# Design review: a minibinder against the RafR helix-turn-helix domain

The target was the AraC/XylS-type helix-turn-helix domain of RafR, the raffinose operon transcriptional regulator of Pediococcus pentosaceus. The site spanned several helices and adjoining loops, mixing lysines and arginines with polar, acidic and hydrophobic side chains.

Target sequence: NLAVSYLQENYSTGCTIMDLCHYLNLSRSYLYTLFKTHANTSPQKLLTKLRLEDAKQRLSTSNNSVQSIANMVGYKDSFTFSKAFKRYSGASPSYYRKS

Starting binder, 94 residues: SEEDAKEFIEDLADEVEKLESDLSNKGRAADVLDDVADALLKLDGKNPKIRRAAGIARKAARKLRRAKRRGRPPSRKARALVKKLGKTMYRIAA

Here is the predicted structure of the unmutated complex.
């Protein structure tokens, strides 16, 4: 569907749920209801998953720096990326790469 | 439910945390922060902790718009408020 496709195509560019709402001409409330009803998730959870699963793959399959990977998945600041990654995966990017 | 409300606040906190990583488009960042404030107040505008978080978001948005009008980078205070907002919202969601 259009919401999922939009996030899949744009997660690395720093897009927000506000951008998605504007693209679909829907309110945040209605968008959240649709995701909850049809997929038992939220648009923000999907966006975070897209970014951070891509980051996991890059950490495992390349020697790119944490800063470079952060930029590739839509974070300009590697410190902020590392906080988000640890919250999502349970470990820092550096630790995840070694494990 | 209370658990649904906390998950929604955590989602907004994730959005703010991501925004913290790049405040260079000051107008867009301010719009996102106002949208976050609106979402918080719609969820539970009678809750003092929620009202405080929305106030932080609005203050950050105002500072970013001022920097935009003046052709300046995001101030250290604006960046600190965005960071404080994220921390505040994660605490409410915990």
């Amino acid at each position: 569907n259009l919401a999922v496709s939009y996030l899949q195509e744009n997660y690395s560019t720093g897009c927000t749920i506000m951008d998605l709402c504007h693209y679909l001409n829907l309110s945040r409330s209605y968008l959240y209801t649709l995701f909850k009803t049809h997929a038992n998730t939220s648009p923000q959870k999907l966006l975070t998953k897209l970014r951070l699963e891509d980051a996991k793959q890059r950490l495992s399959t390349s020697n790119n720096s944490v800063q470079s990977i952060a930029n590739m998945v839509g974070y300009k600041d590697s410190f902020t990326f590392s906080k988000a990654f640890k919250r999502y995966s349970g470990a820092s990017p550096s630790y995840y790469r070694k494990s | 439910s209370e658990e649904d409300a906390k998950e929604f606040i955590e989602d907004l906190a994730d959005e703010v945390e991501k925004l913290e990583s790049d405040l260079s488009n000051k107008g867009r960042a301010a719009d996102v922060l106002d949208d976050v404030a609106d979402a918080l107040l719609k969820l539970d505008g009678k809750n003092p902790k929620i009202r405080r978080a929305a106030g932080i978001a609005r203050k950050a948005a105002r500072k970013l718009r001022r920097a935009k009008r003046r052709g300046r980078p995001p101030s250290r205070k604006a960046r600190a408020l965005v960071k404080k907002l994220g921390k505040t919202m994660y605490r409410i969601a915990a």

All structures and outcomes here came from modelling and assessing complexes computationally, and none was measured. Each variant was built from and compared with the reference, the best design up to that point.

## The first helix

The binder edit Phe8→Val probably ranked lower and was not kept. The ring had rested against target Arg28 and Tyr32, whereas valine made no steady contact, perhaps because it was too short. Binder Asp11 also lost its hold on target Tyr32.

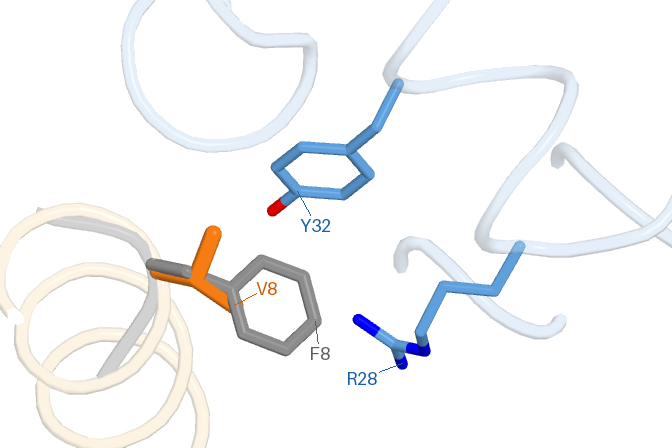
Phe8→Val beside target Arg28 and Tyr32, with the old side chain gray, the new one orange and target residues blue. The close-ups each come from a single predicted structure, whose polar contacts are dashed; the text goes by what most predictions agree on, which may be fewer bonds.

Glu17→Tyr was predicted to destabilize the complex severely. Glutamate had touched target Ala84 and formed a salt bridge with Arg87, while tyrosine lay against target Thr80 and Lys83. That packing was apparently a poor exchange for the charge pair, and glutamate stayed.

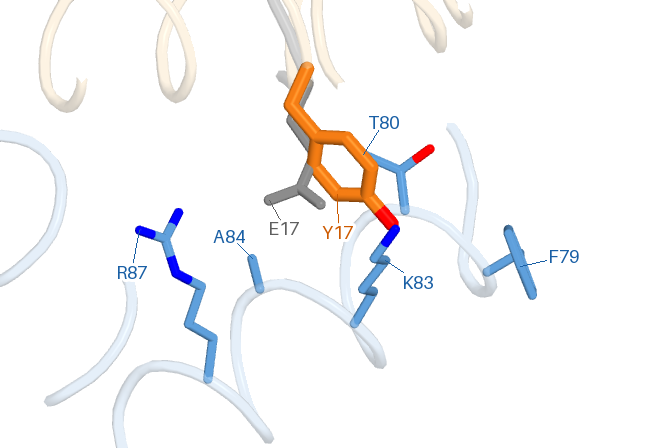
Glu17→Tyr with target Thr80, Lys83, Ala84 and Arg87.

Lys18→Gln ranked higher and became the reference. Lysine had held its positive charge close to target Arg51. Glutamine instead hydrogen-bonded to target Gln44, Thr48, Arg51 and Tyr75, so both relief of repulsion and the new bonds may have helped.

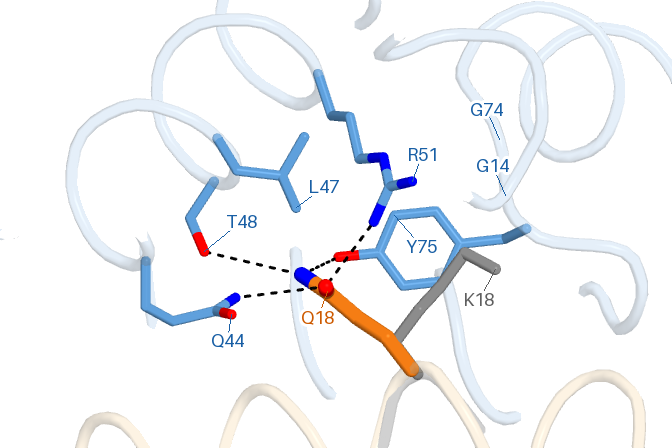
Lys18→Gln with target Gln44, Thr48, Arg51 and Tyr75.

## Across the first and second helices

Together, Gln18→Lys, Arg28→Tyr and Ala39→Ser were predicted to be advantageous, and all were carried forward. Lysine returned to its place beside target Arg51. Binder Arg28 had bonded to the backbone of target Gly14 and paired with target Asp19; tyrosine lay across target Thr16, Met18 and Asp19, hydrogen-bonding to the threonine and aspartate. Binder Ser39 hydrogen-bonded to target Arg28, which alanine had only grazed. The second-helix edits presumably outweighed the restored lysine, but their shares could not be separated.

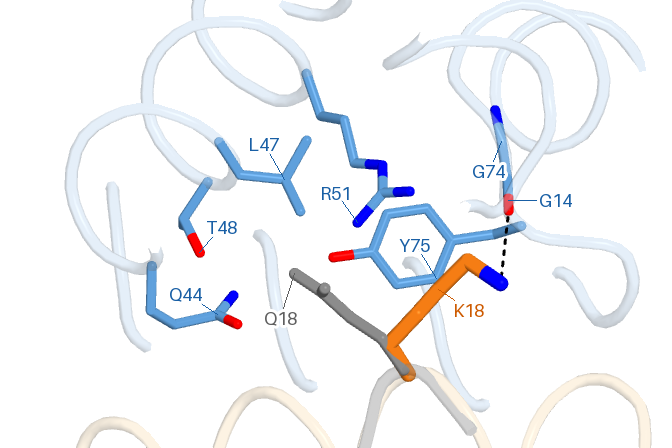
Gln18→Lys with target Gly14, Arg51, Gly74 and Tyr75.

The variant combining Asp11→Met, Asp14→Arg and Asp35→Phe ranked far lower. Binder Asp11 and Asp35 had formed salt bridges with target Lys45 and Arg28, respectively, and binder Asp14 had touched target Gln44. The edited binder could not be placed reliably, leaving its contacts unknown. Stripping acids from a face that met basic residues was a plausible cause, though no single edit could be blamed.

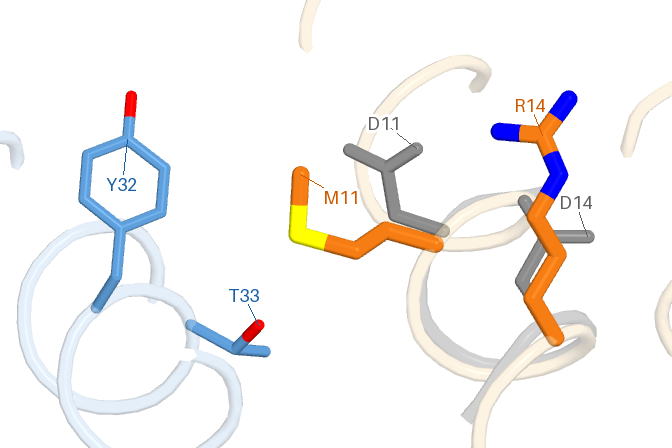
Asp11→Met and Asp14→Arg near target Tyr32 and Thr33, with the old binder laid onto the new pose.

Lys18→Phe was predicted to strengthen binding greatly and gave the new reference. The ring kept lysine's packing against target Gly14, Arg51, Gly74 and Tyr75 and added Thr16, although the hydrogen bond to the target Gly74 backbone was lost. A broad, uncharged ring likely filled this pocket without repelling the arginine.

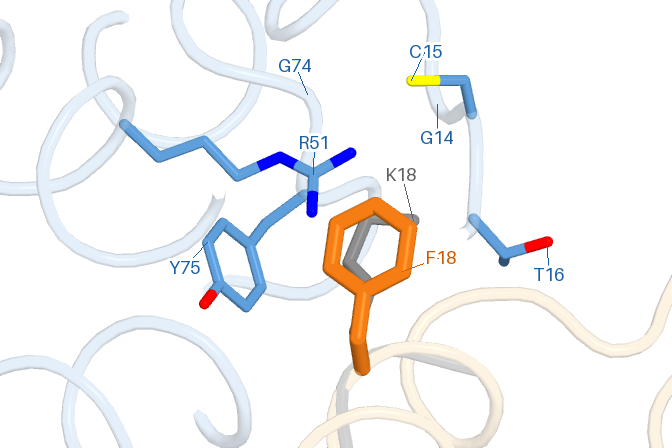
Lys18→Phe with target Gly14, Thr16, Arg51, Gly74 and Tyr75.

With Tyr28→Lys, the design ranked lower, so tyrosine remained. Lysine paired with target Asp19 and bonded to the target Gly14 backbone, as the starting arginine had, but gave up tyrosine's packing on target Thr16, Met18 and Asp19. A salt bridge seemed to be worth less here than a ring lying against the surface.

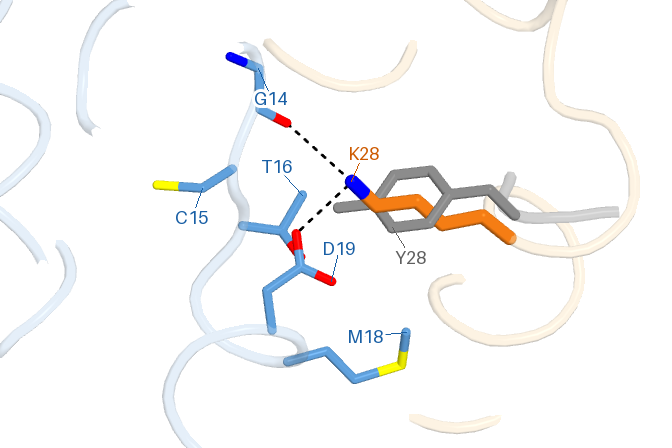
Tyr28→Lys with target Gly14, Thr16, Met18 and Asp19.

Phe18→Met was predicted to weaken binding. Methionine still reached target Gly74 and Tyr75, but no longer Gly14, Thr16 or Arg51. Hydrophobicity alone thus appeared insufficient, since the slimmer, flexible chain covered only part of the pocket.

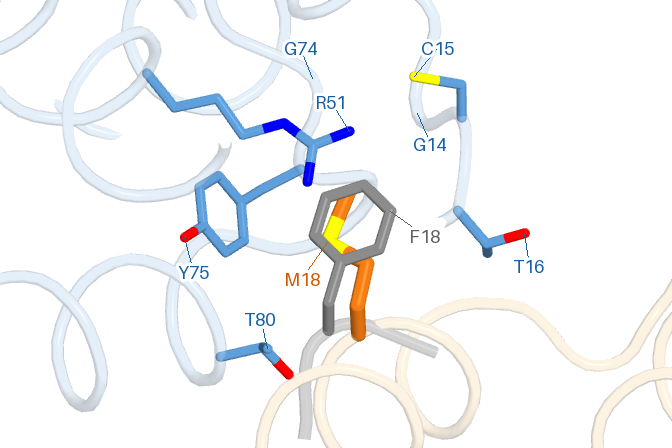
Phe18→Met among target Gly14, Thr16, Arg51, Gly74 and Tyr75.

## The rim and the flanking rings

Glu10→Ser, Lys26→Pro and Ile50→Val, made together, were predicted to be tolerated without advantage, and the reference stood. Serine lost the salt bridge from binder Glu10 to target Lys45, while binder positions 26 and 50 had no steady target contact before or after. The bridge may have been dispensable, or offset by a new one between binder Asp4 and target Lys36.

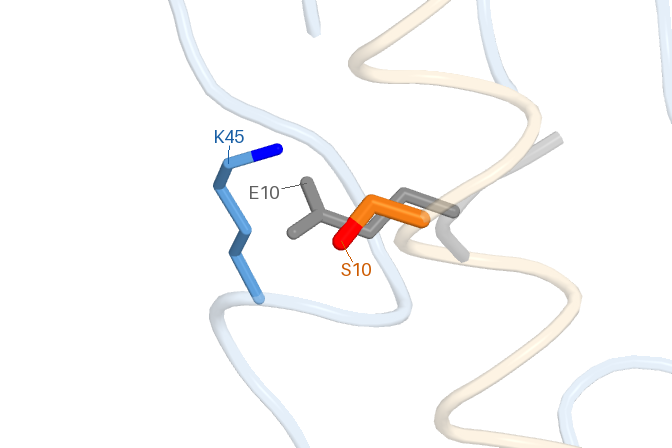
Glu10→Ser beside target Lys45.

Phe8→Ile was predicted to be damaging. Phenylalanine had covered target Arg28, Ser29 and Tyr32, and isoleucine held none of them steadily. As with valine, a branched aliphatic side chain seemed to lack the ring's reach.

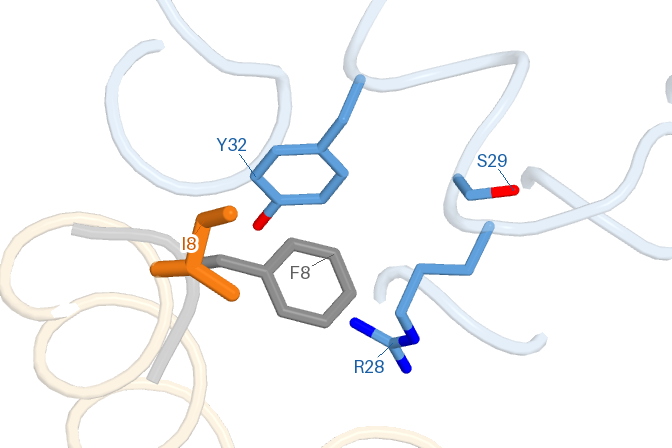
Phe8→Ile with target Arg28, Ser29 and Tyr32.

Tyr28→His ranked about level with the reference, which kept its tyrosine. Histidine still touched and hydrogen-bonded to target Asp19 but let go of target Thr16 and Met18. Set beside the lysine variant, this suggested that a polar ring against the aspartate mattered more than tyrosine's wider footprint.

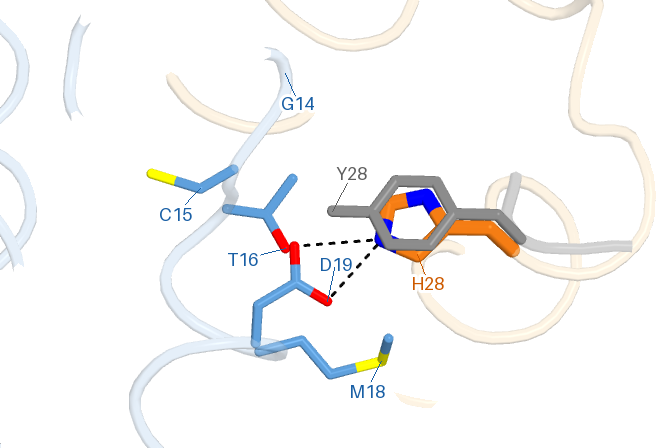
Tyr28→His with target Thr16, Met18 and Asp19.

## The middle of the first helix

Glu15→Gln was predicted to weaken binding sharply. Glutamine preserved the contact with target Thr16 and the hydrogen bond to the target Ile17 backbone, but lost the salt bridge to target Arg28. Because the two side chains are nearly the same shape, the missing charge was the likeliest explanation.

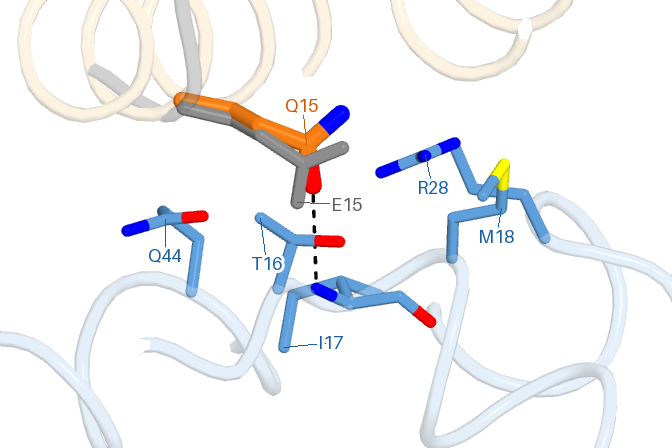
Glu15→Gln with target Thr16, Ile17 and Arg28.

Phe18→Gln ranked below the reference. Glutamine hydrogen-bonded to target Arg51 and the backbones of target Gly14 and Gly74, but lacked the ring's packing on target Thr16 and Gly74. Its earlier advantage over lysine fitted a pocket that disfavored positive charge, yet rewarded aromatic coverage more than hydrogen bonding.

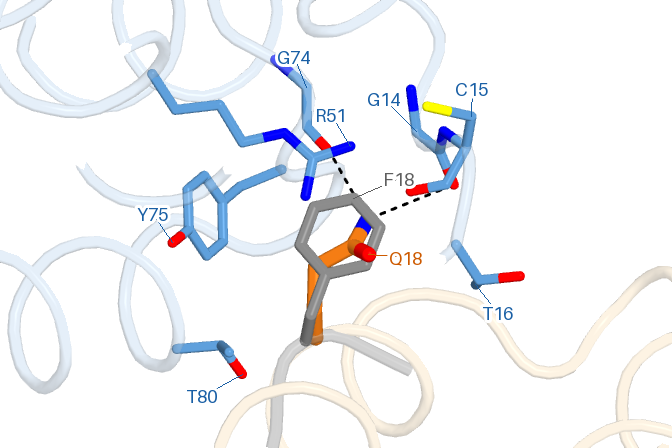
Phe18→Gln with target Gly14, Thr16, Arg51, Gly74 and Tyr75.

Combining Asp11→Gln, Asp14→Tyr and Glu15→Tyr was predicted to be highly damaging. In the reference, binder Asp11 had engaged target Ser42, Gln44 and Lys45, binder Asp14 had touched target Gln44, and binder Glu15 had paired with target Arg28. No dependable arrangement of the complex emerged, so new contacts could not be read. Lost charge pairing was again plausible, although the bulky tyrosines may also have interfered.

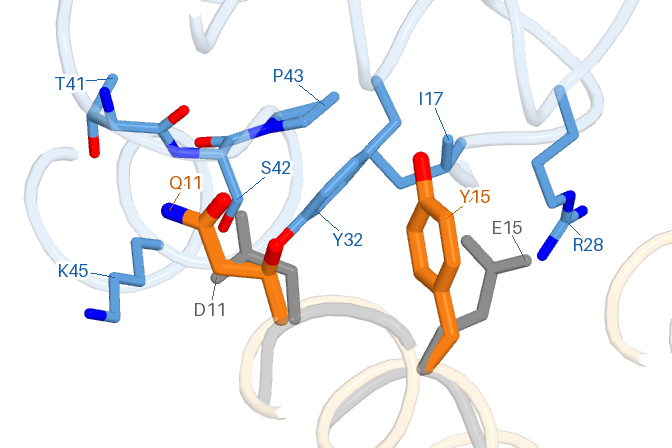
Glu15→Tyr and Asp11→Gln near target Ile17, Arg28, Ser42 and Lys45, with the old binder laid onto the new pose.

## The whole interface

The best design overall was the reference established by Lys18→Phe, which also carried Arg28→Tyr and Ala39→Ser. It ranked far higher than the start, and its interface was predicted with confidence.

Final sequence: SEEDAKEFIEDLADEVEFLESDLSNKGYAADVLDDVADSLLKLDGKNPKIRRAAGIARKAARKLRRAKRRGRPPSRKARALVKKLGKTMYRIAA

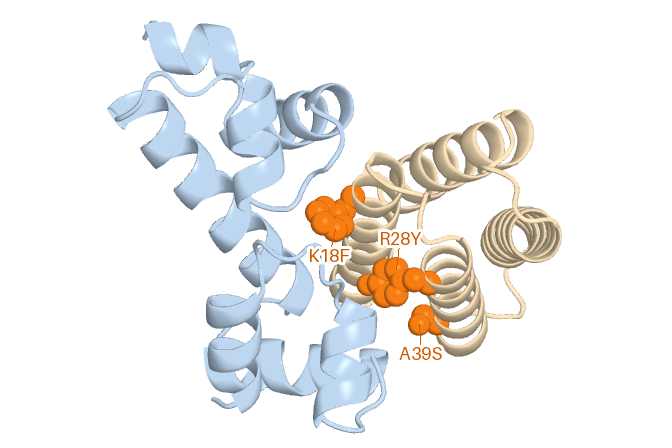
The final complex, with the target pale blue, the binder pale orange and side chains that differ from the start as orange spheres.

The predictions favored an interface carried mainly by aromatic and acidic side chains on the binder's first helix. Phenylalanine suited binder position 18, against target Arg51 and Tyr75, and position 8, against target Arg28 and Tyr32. Glutamate was preferred at binder positions 15 and 17, facing target Arg28 and Arg87. On the second helix, position 28 favored a hydrogen-bonding ring, tyrosine or histidine, against target Asp19. Binder Asp11, Asp14 and Asp35 looked worth retaining, though they were changed only in groups, and the value of binder Ser39 was never isolated.

The choices to avoid in the binder, by the same predictions, were lysine at 18 or 28, flexible replacements for the ring at 18, short branched side chains at 8, and removal of the acids at 15 and 17.